# Side-chain swaps in a nanobody against extracellular deoxyribonuclease

The starting design was a 116-residue nanobody modelled against extracellular deoxyribonuclease, with CDR2, CDR3 and part of its framework resting on a site made mostly of loops. All structures and binding changes here were computed, and none was measured.

Target sequence: MSVRCLALLFLLLAMGAQADAPRTFNEAKKVAWKLYAPQSTEFYCGCKYTGNKVNLSACGYVPRKNAKRAARIEWEHIVPAWQIGHQRQCWQEGGRKNCTRYDPTYQKAEADLHNLVPSIGEVNGDRSNFSFGWLPEQSGQYGSCLTQVDFKAKKVMPRPSIRGMIARTYFYMSKQYGLRLSKQDRQLYEAWNKTYPVQAWERQRNQSVACVMGRGNEFVGPVNLKACG

Starting nanobody: EVQLVESGGGQVETGGSLRLSCQASGSIFSIDSMAWFRQRPGKEREFVATILLNEPGITYGSSVKGRFTISRDNAKSTVYLQMNSLKPEDTAVYYCYAQLDFDGSWGQGTQVTVSS

A model of the two together, with the target as the first chain:
């Protein structure tokens, strides 16, 4: 067996071992269900779920208006689909569906697992495409859940333990897909990144997502793609 | 793991006061907030109050606002619920809840009984 034949075999095996990043949002959601199964805790409120169902009373969540939607998991884009796409030609011509169908950059961004988290459906819906930021601390909007939505200000104040992760996700999405951050958003996320340092759960998530995406979020820290199973 | 021990429950007459305590032990540095809930006879568990441990932040349920005060002593890993102007409707088992990053822990509860 020649050295050239061995080299070609190794190249083919290496190419075949690459992670298969999801190509669509529906594929991304299927993978995300598997990724979060060992740690089935939703993003905005820290509530545990089984399958797609949230036991709201166990985590002290109190529905605002829509108890049925609150009791199920929806997949949240941390950087909203609207913010990813609304200034793109595809969106201006035919909205999100047109971008999903015809814009390869939008398709990749919409499917990026670094930007995807499980959420209580009511909070996901109430957030809509609102910006993150600071709000007054006077709420019981969702019971013990520390995430708050201000519909007049169109702003969400997330619970403290996820603020740093949100900031680092915005930096990743901006760099990876060329999304512009406003001056206000950049200042906010720079402050949150500094105030809320990377935690162990965030490093573990970054590694797990990187094994599927073939890349980590560099703003969280290094990953080891050779350790992917 | 976080363990929570409530204390300070008991019997009191209408208009009286009680102070509940909840002491946390174990992996306490991972606690983001602590809260009080109560379960009245035949009712679902309802939210009473929440306090953030590492930054300012207090929230009350509408049925107790103005009568109850939540506070903390981080050095003792303890959260308090001062209950004033107690009514028979406040009779319940009161539970402490600690929220971690992506998990939560419940205490065993302490009975509060408000007699007329």
């Amino acid at each position: 067996m020649s050295v050239r034949c061995l080299a070609l075999l190794f190249l083919l095996l290496a190419m075949g071992a690459q992670a298969d990043a999801p190509r669509t949002f529906n594929e991304a959601k299927k993978v995300a269900w598997k990724l979060y199964a060992p740690q089935s805790t939703e993003f905005y409120c820290g509530c545990k779920y089984t399958g797609n169902k949230v036991n709201l009373s166990a985590c002290g969540y109190v529905p605002r208006k829509n108890a049925k939607r609150a009791a199920r998991i929806e997949w949240e884009h941390i950087v909203p689909a609207w913010q990813i796409g609304h200034q793109r030609q595809c969106w201006q011509e035919g909205g999100r569906k047109n971008c999903t169908r015809y814009d390869p950059t939008y398709q990749k961004a919409e499917a990026d697992l670094h930007n995807l988290v499980p959420s209580i459906g009511e909070v996901n819906g109430d957030r809509s495409n609102f910006s993150f930021g600071w709000l007054p601390e006077q709420s019981g909007q969702y019971g013990s859940c520390l995430t708050q939505v201000d519909f007049k200000a169109k702003k969400v104040m997330p619970r403290p333990s996820i603020r740093g992760m949100i900031a680092r996700t915005y930096f990743y999405m901006s760099k990876q897909y060329g999304l512009r951050l406003s001056k206000q958003d950049r200042q906010l996320y720079e402050a949150w990144n500094k105030t809320y340092p990377v935690q162990a759960w965030e490093r573990q998530r970054n590694q797990s997502v990187a094994c599927v995406m073939g890349r980590g979020n560099e703003f969280v820290g290094p990953v080891n793609l050779k350790a992917c199973g | 793991e976080v363990q929570l021990v409530e204390s300070g429950g008991g019997q009191v007459e209408t208009g009286g006061s009680l102070r509940l305590s909840c002491q946390a032990s174990g992996s306490i540095f991972s606690i983001d907030s602590m809260a009080w809930f109560r379960q009245r006879p035949g009712k679902e568990r309802e939210f009473v109050a929440t306090i953030l441990l590492n930054e300012p932040g207090i929230t009350y349920g509408s049925s107790v606002k103005g009568r109850f005060t939540i506070s903390r002593d981080n050095a003792k890993s303890t959260v308090y619920l001062q209950m004033n102007s107690l009514k028979p409707e406040d009779t319940a088992v009161y539970y402490c809840y600690a929220q971690l990053d992506f998990d939560g822990s419940w205490g065993q509860g302490t009975q509060v009984t408000v007699s007329s």

Numbering runs sequentially along each chain, without an antibody scheme, and residues are the nanobody's unless labelled as the target's. CDR3 stretched from target Cys59 and Lys48 to target Trp201, while CDR2 met target Leu146 and Arg163. Framework aromatics lay against target Ala58, Gly60, Gly143 and Ser144. Each mutant was compared with its parent, the best design up to that point.

## 1. Asp32Leu

Asp32 in CDR1 grazed target Pro160 and Ser161. With leucine there, predicted affinity was lower, and the mutant had no reliable pose. A hydrocarbon side chain probably suited this partly polar spot less well than a carboxylate.

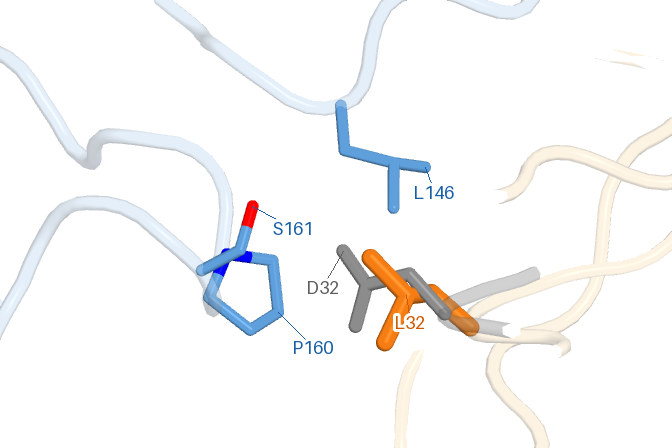
Asp32Leu near target Leu146, Pro160 and Ser161, with the old side chain gray, the new one orange and target residues blue. Each close-up shows one of several predicted models, with close polar atoms joined by dashes; the text follows the consensus of the predictions, so the two can differ.

## 2. Leu100Phe

Leu100 in CDR3 made only glancing contact with target Arg159. Predicted binding was essentially unchanged by the swap, and the parent was kept. Phenylalanine merely brushed the same arginine, so its ring apparently found nothing more to pack against.

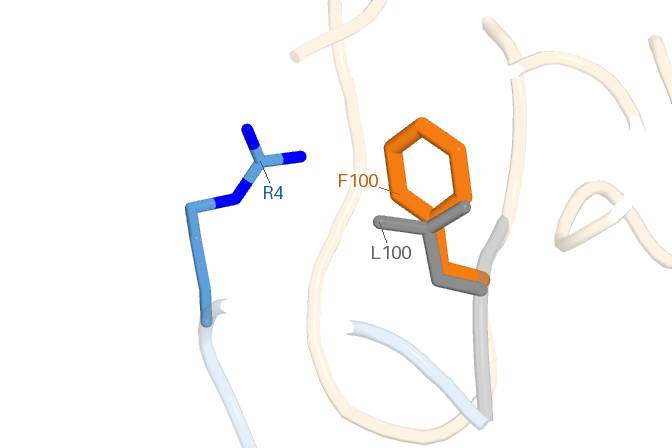
Leu100Phe, shown with target Arg4.

## 3. Tyr97His

Tyr97 in CDR3 packed against target Cys59. The histidine mutant was predicted to bind more weakly and could not be placed with confidence. The smaller, more polar ring may have covered the cysteine less well.

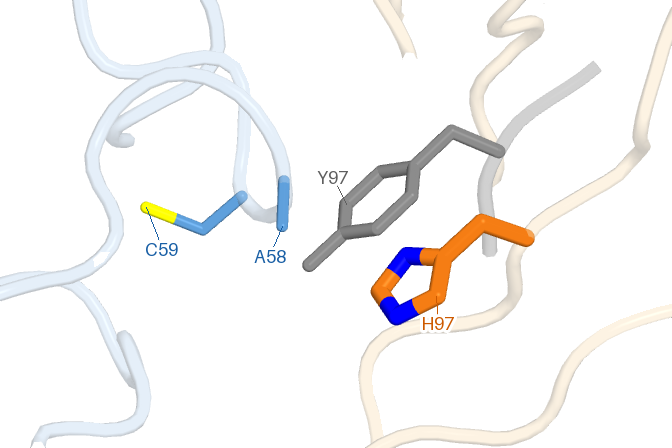
Tyr97His beside target Ala58 and Cys59.

## 4. Pro56Val, Gly57Ser and Ile58Leu

None of these CDR2 residues kept a steady contact with the target. Predicted binding was weaker after the triple swap, and the pose was uncertain. Replacing proline and glycine could have reshaped the loop, although no single swap could be blamed.

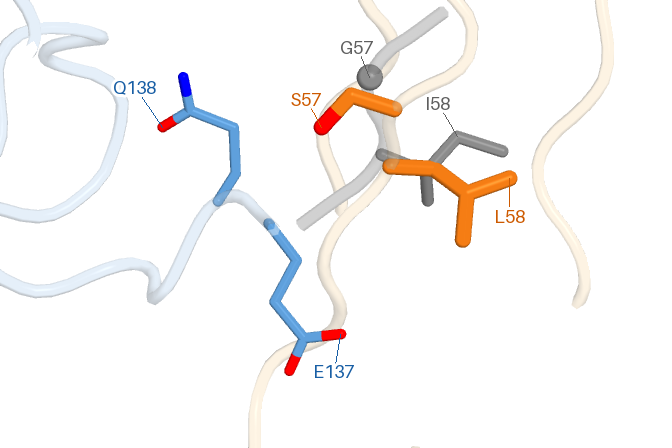
Gly57Ser and Ile58Leu near target Glu137 and Gln138.

## 5. Leu100Tyr

Leu100, which only skimmed target Arg159, was next replaced by tyrosine. Predicted affinity was lower, with no dependable pose. Since phenylalanine had been tolerated, the added hydroxyl was the likely cause, but the contacts did not show why.

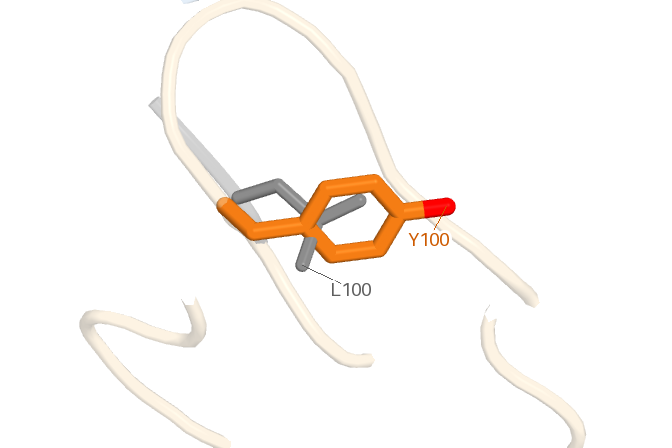
Leu100Tyr, with no target residue close enough to be drawn.

## 6. Gly57Thr

Gly57, which had no lasting target contact, was swapped alone. This mutant was predicted to bind much more weakly, and its placement was unresolved. Glycine permits backbone angles that a branched residue such as threonine resists, and CDR2 may have depended on that freedom.

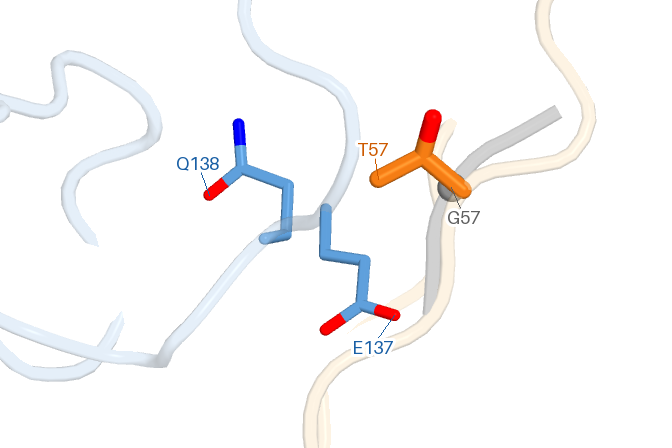
Gly57Thr near target Glu137 and Gln138.

## 7. Leu52Met

Leu52 in CDR2 rested on target Leu146. Methionine left predicted affinity about the same and was not carried forward. It retained that contact and reached target Gln138 and Pro160. Elsewhere, Asp101 gained a hydrogen bond to target Ser161, and Thr50 took over from Phe37 against target Ser144. The gains and losses may have cancelled.

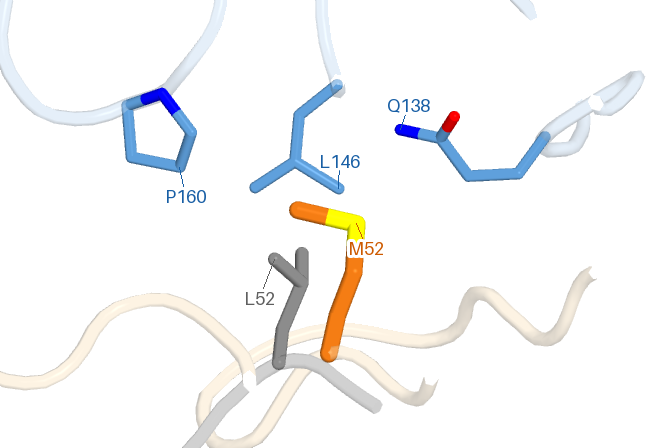
Leu52Met among target Gln138, Leu146 and Pro160.

## 8. Asp32Thr, Ser33Ala and Gly57Met

Asp32 lightly touched target Pro160 and Ser161, Ser33 grazed target Leu146, and Gly57 had no steady partner. Together the swaps gave weaker predicted binding and no trustworthy pose. Losing either the acid or the glycine could account for this, given the earlier mutants, but the effects were not separable.

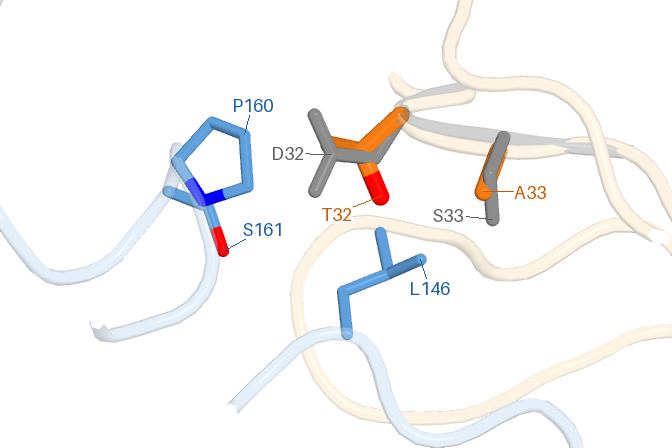
Asp32Thr and Ser33Ala, laid onto the earlier design's pose, near target Leu146, Pro160 and Ser161.

## 9. Leu52Ile, Ile58Thr and Asp101Leu

Leu52 packed on target Leu146, and Ile58 had no stable contact. Asp101 in CDR3 both packed against and hydrogen-bonded to target Trp201, while its backbone bonded to target Arg159. Predicted affinity was higher, and this mutant became the parent.

Ile52 packed on target Gln138 as well as Leu146, and Thr58 brushed that glutamine. Leu101 gave up the hydrogen bond to the tryptophan but kept the packing and the backbone bond. In CDR1, Asp32 gained a salt bridge to target Arg159, and Ser33 settled against target Leu146. Leucine plausibly suited the tryptophan ring better than a charge did, though no swap was tested alone.

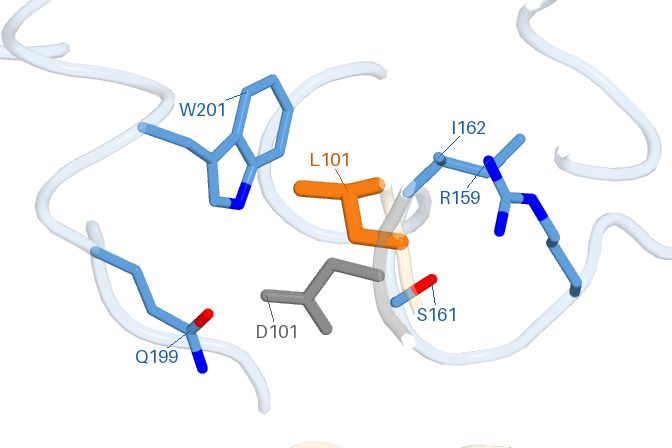
Asp101Leu with target Arg159, Ser161 and Trp201.

## 10. Glu55Gln

Glu55 in CDR2 formed a salt bridge with target Arg163 and a hydrogen bond with target Tyr196. The glutamine mutant was predicted to bind more weakly and lacked a well-defined pose. Glutamine is similar in size but neutral, which suggested that the charge mattered.

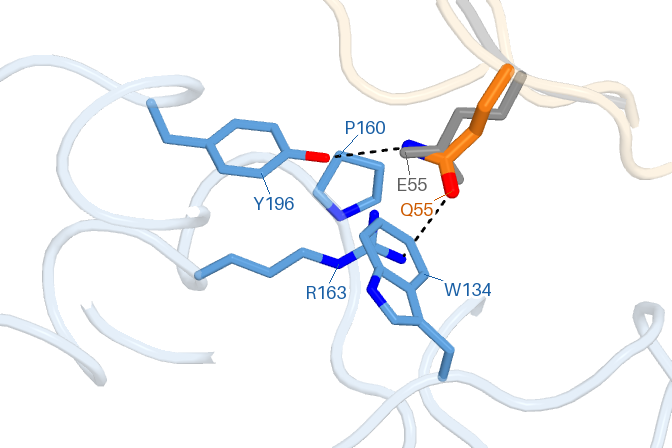
Glu55Gln near target Pro160, Arg163 and Tyr196.

## 11. Gly104Tyr

Gly104 in CDR3 made no consistent contact with the target. With tyrosine in its place, the nanobody was predicted to bind more tightly, and the swap was retained. The ring packed against target Lys48, Ala58 and Cys59, probably covering surface that glycine had left bare.

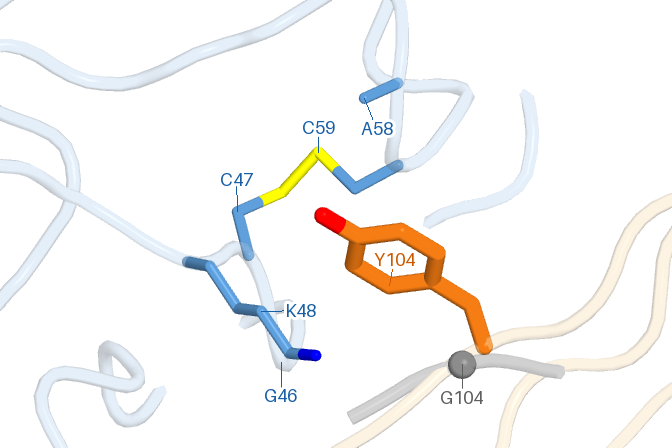
Gly104Tyr beside target Cys47, Lys48, Ala58 and Cys59.

## 12. Asp32Glu

In the current parent, Asp32 hydrogen-bonded to target Ser161 but no longer showed the salt bridge. Glutamate made predicted binding much stronger and was carried forward.

Glu32 formed a salt bridge with target Arg159, bonded to both the side chain and backbone of target Ser161, and packed on these residues and target Leu146. The extra methylene likely brought the carboxylate within reach of both polar partners. Meanwhile, Tyr97 moved its hydrogen bond from the backbone of target Cys59 to that of target Gly60, where it also packed, and Tyr104 reached target Cys47.

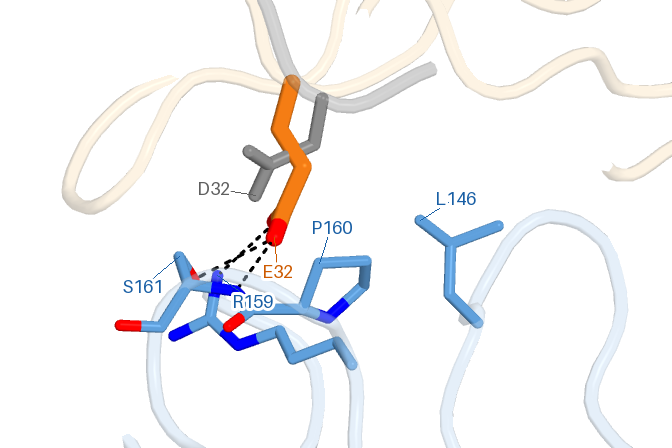
Asp32Glu with target Leu146, Arg159, Pro160 and Ser161.

## 13. Glu32Trp, Gln99Met and Tyr104Asn

Glu32 engaged target Leu146, Arg159 and Ser161, and Gln99 in CDR3 hydrogen-bonded to the backbone of target Gly46. Tyr104 covered target Cys47, Lys48, Ala58 and Cys59. Predicted affinity was far lower, and no convincing pose emerged. Removing an acid, an amide and a packing ring at once probably disrupted several anchors, in unknown proportions.

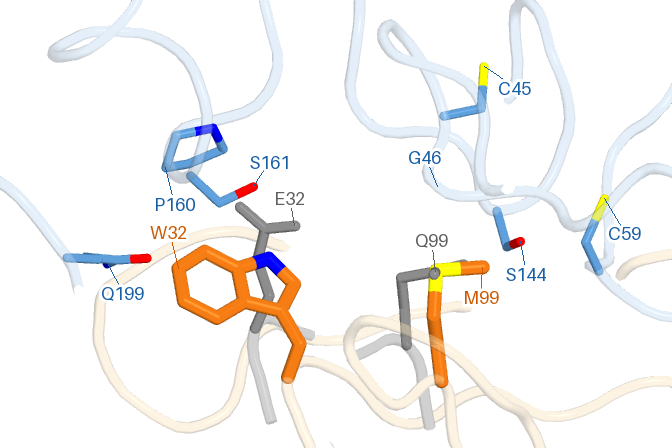
Glu32Trp and Gln99Met, with target Gly46, Cys59, Pro160 and Ser161.

## 14. Ser33Trp

Ser33 lay against target Leu146. Tryptophan there gave much weaker predicted binding, even though it hydrogen-bonded to target Ser144 and packed on target Ser144, Cys145, Leu146 and Arg159. Gln99 also gained packing on target Gly46.

However, Glu32 lost its contact with target Leu146, Tyr97 left target Ser144, and Leu101 lost its backbone bond to target Arg159. The bulky ring seemed to make its contacts by displacing more valuable ones.

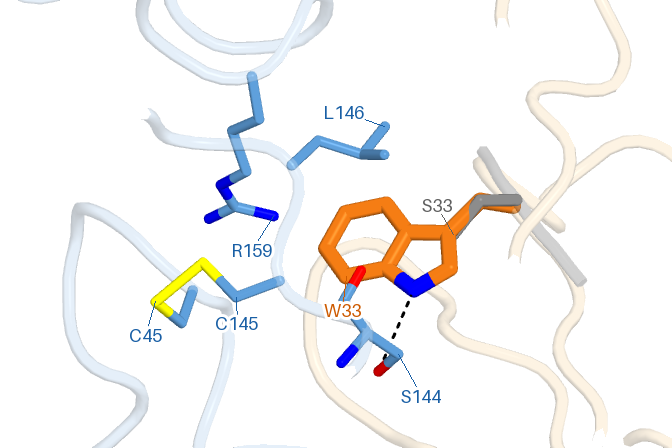
Ser33Trp against target Ser144, Cys145, Leu146 and Arg159.

## 15. Glu32Asp, Tyr97Trp and Asp103Leu

Glu32 held target Leu146, Arg159 and Ser161. Tyr97 packed on target Cys59, Gly60 and Ser144 and bonded to the glycine's backbone, while Asp103 in CDR3 formed a salt bridge with target Lys48. The mutant was predicted to bind far more weakly.

Asp32 kept only a hydrogen bond to target Ser161, Trp97 lost target Gly60, and Leu103 scarcely reached the lysine. Thr59 also left target Ser139, and Gln99 lost its bond to target Gly46. Shortening residue 32 undid an earlier gain and probably contributed, but the other swaps were not isolated.

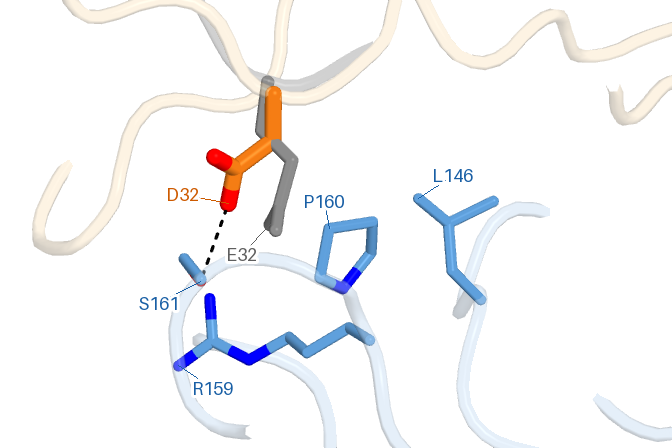
Glu32Asp near target Leu146, Arg159, Pro160 and Ser161.

## The final design and what the target favors

Mutant 12 was the best overall, carrying Asp32Glu, Leu52Ile, Ile58Thr, Asp101Leu and Gly104Tyr. Its predicted affinity was far higher than that of the starting design, and its interface was modelled with confidence.

Final nanobody: EVQLVESGGGQVETGGSLRLSCQASGSIFSIESMAWFRQRPGKEREFVATIILNEPGTTYGSSVKGRFTISRDNAKSTVYLQMNSLKPEDTAVYYCYAQLLFDYSWGQGTQVTVSS

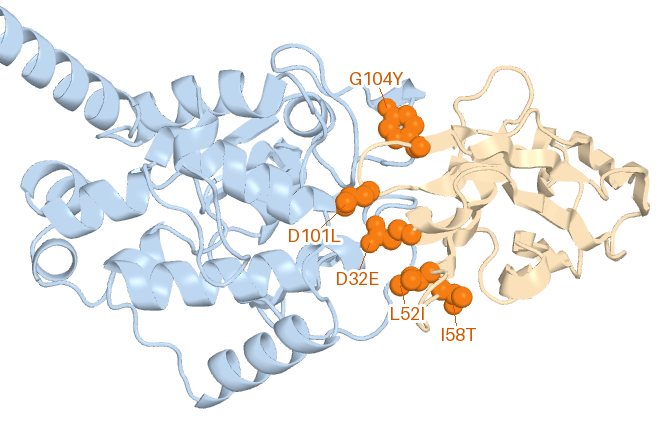
The final complex, with the target pale blue, the nanobody pale orange and side chains that differ from the start as orange spheres.

The predictions favored acids facing the target's basic residues: Glu32 reaching target Arg159 and Ser161, and Glu55 paired with target Arg163. Asp103 met target Lys48, though it was never swapped alone. Tyrosines at 97 and 104 suited the patch around target Cys59.

The favored design also placed hydrophobic Ile52 on target Leu146, and Leu101 and Phe102 on target Trp201. Thr58, Thr59 and Gln99 supplied hydrogen bonds to target Glu137, Gln138 and Gly46, respectively. Framework Phe37, Phe47 and Trp106 provided further packing but went untested.

The predictions argued against shortening the acid at 32, neutralizing 32 or 55, putting bulk at 33, replacing Gly57, or using histidine at 97 or tyrosine at 100. Added contacts appeared to help most when they left the existing anchors in place.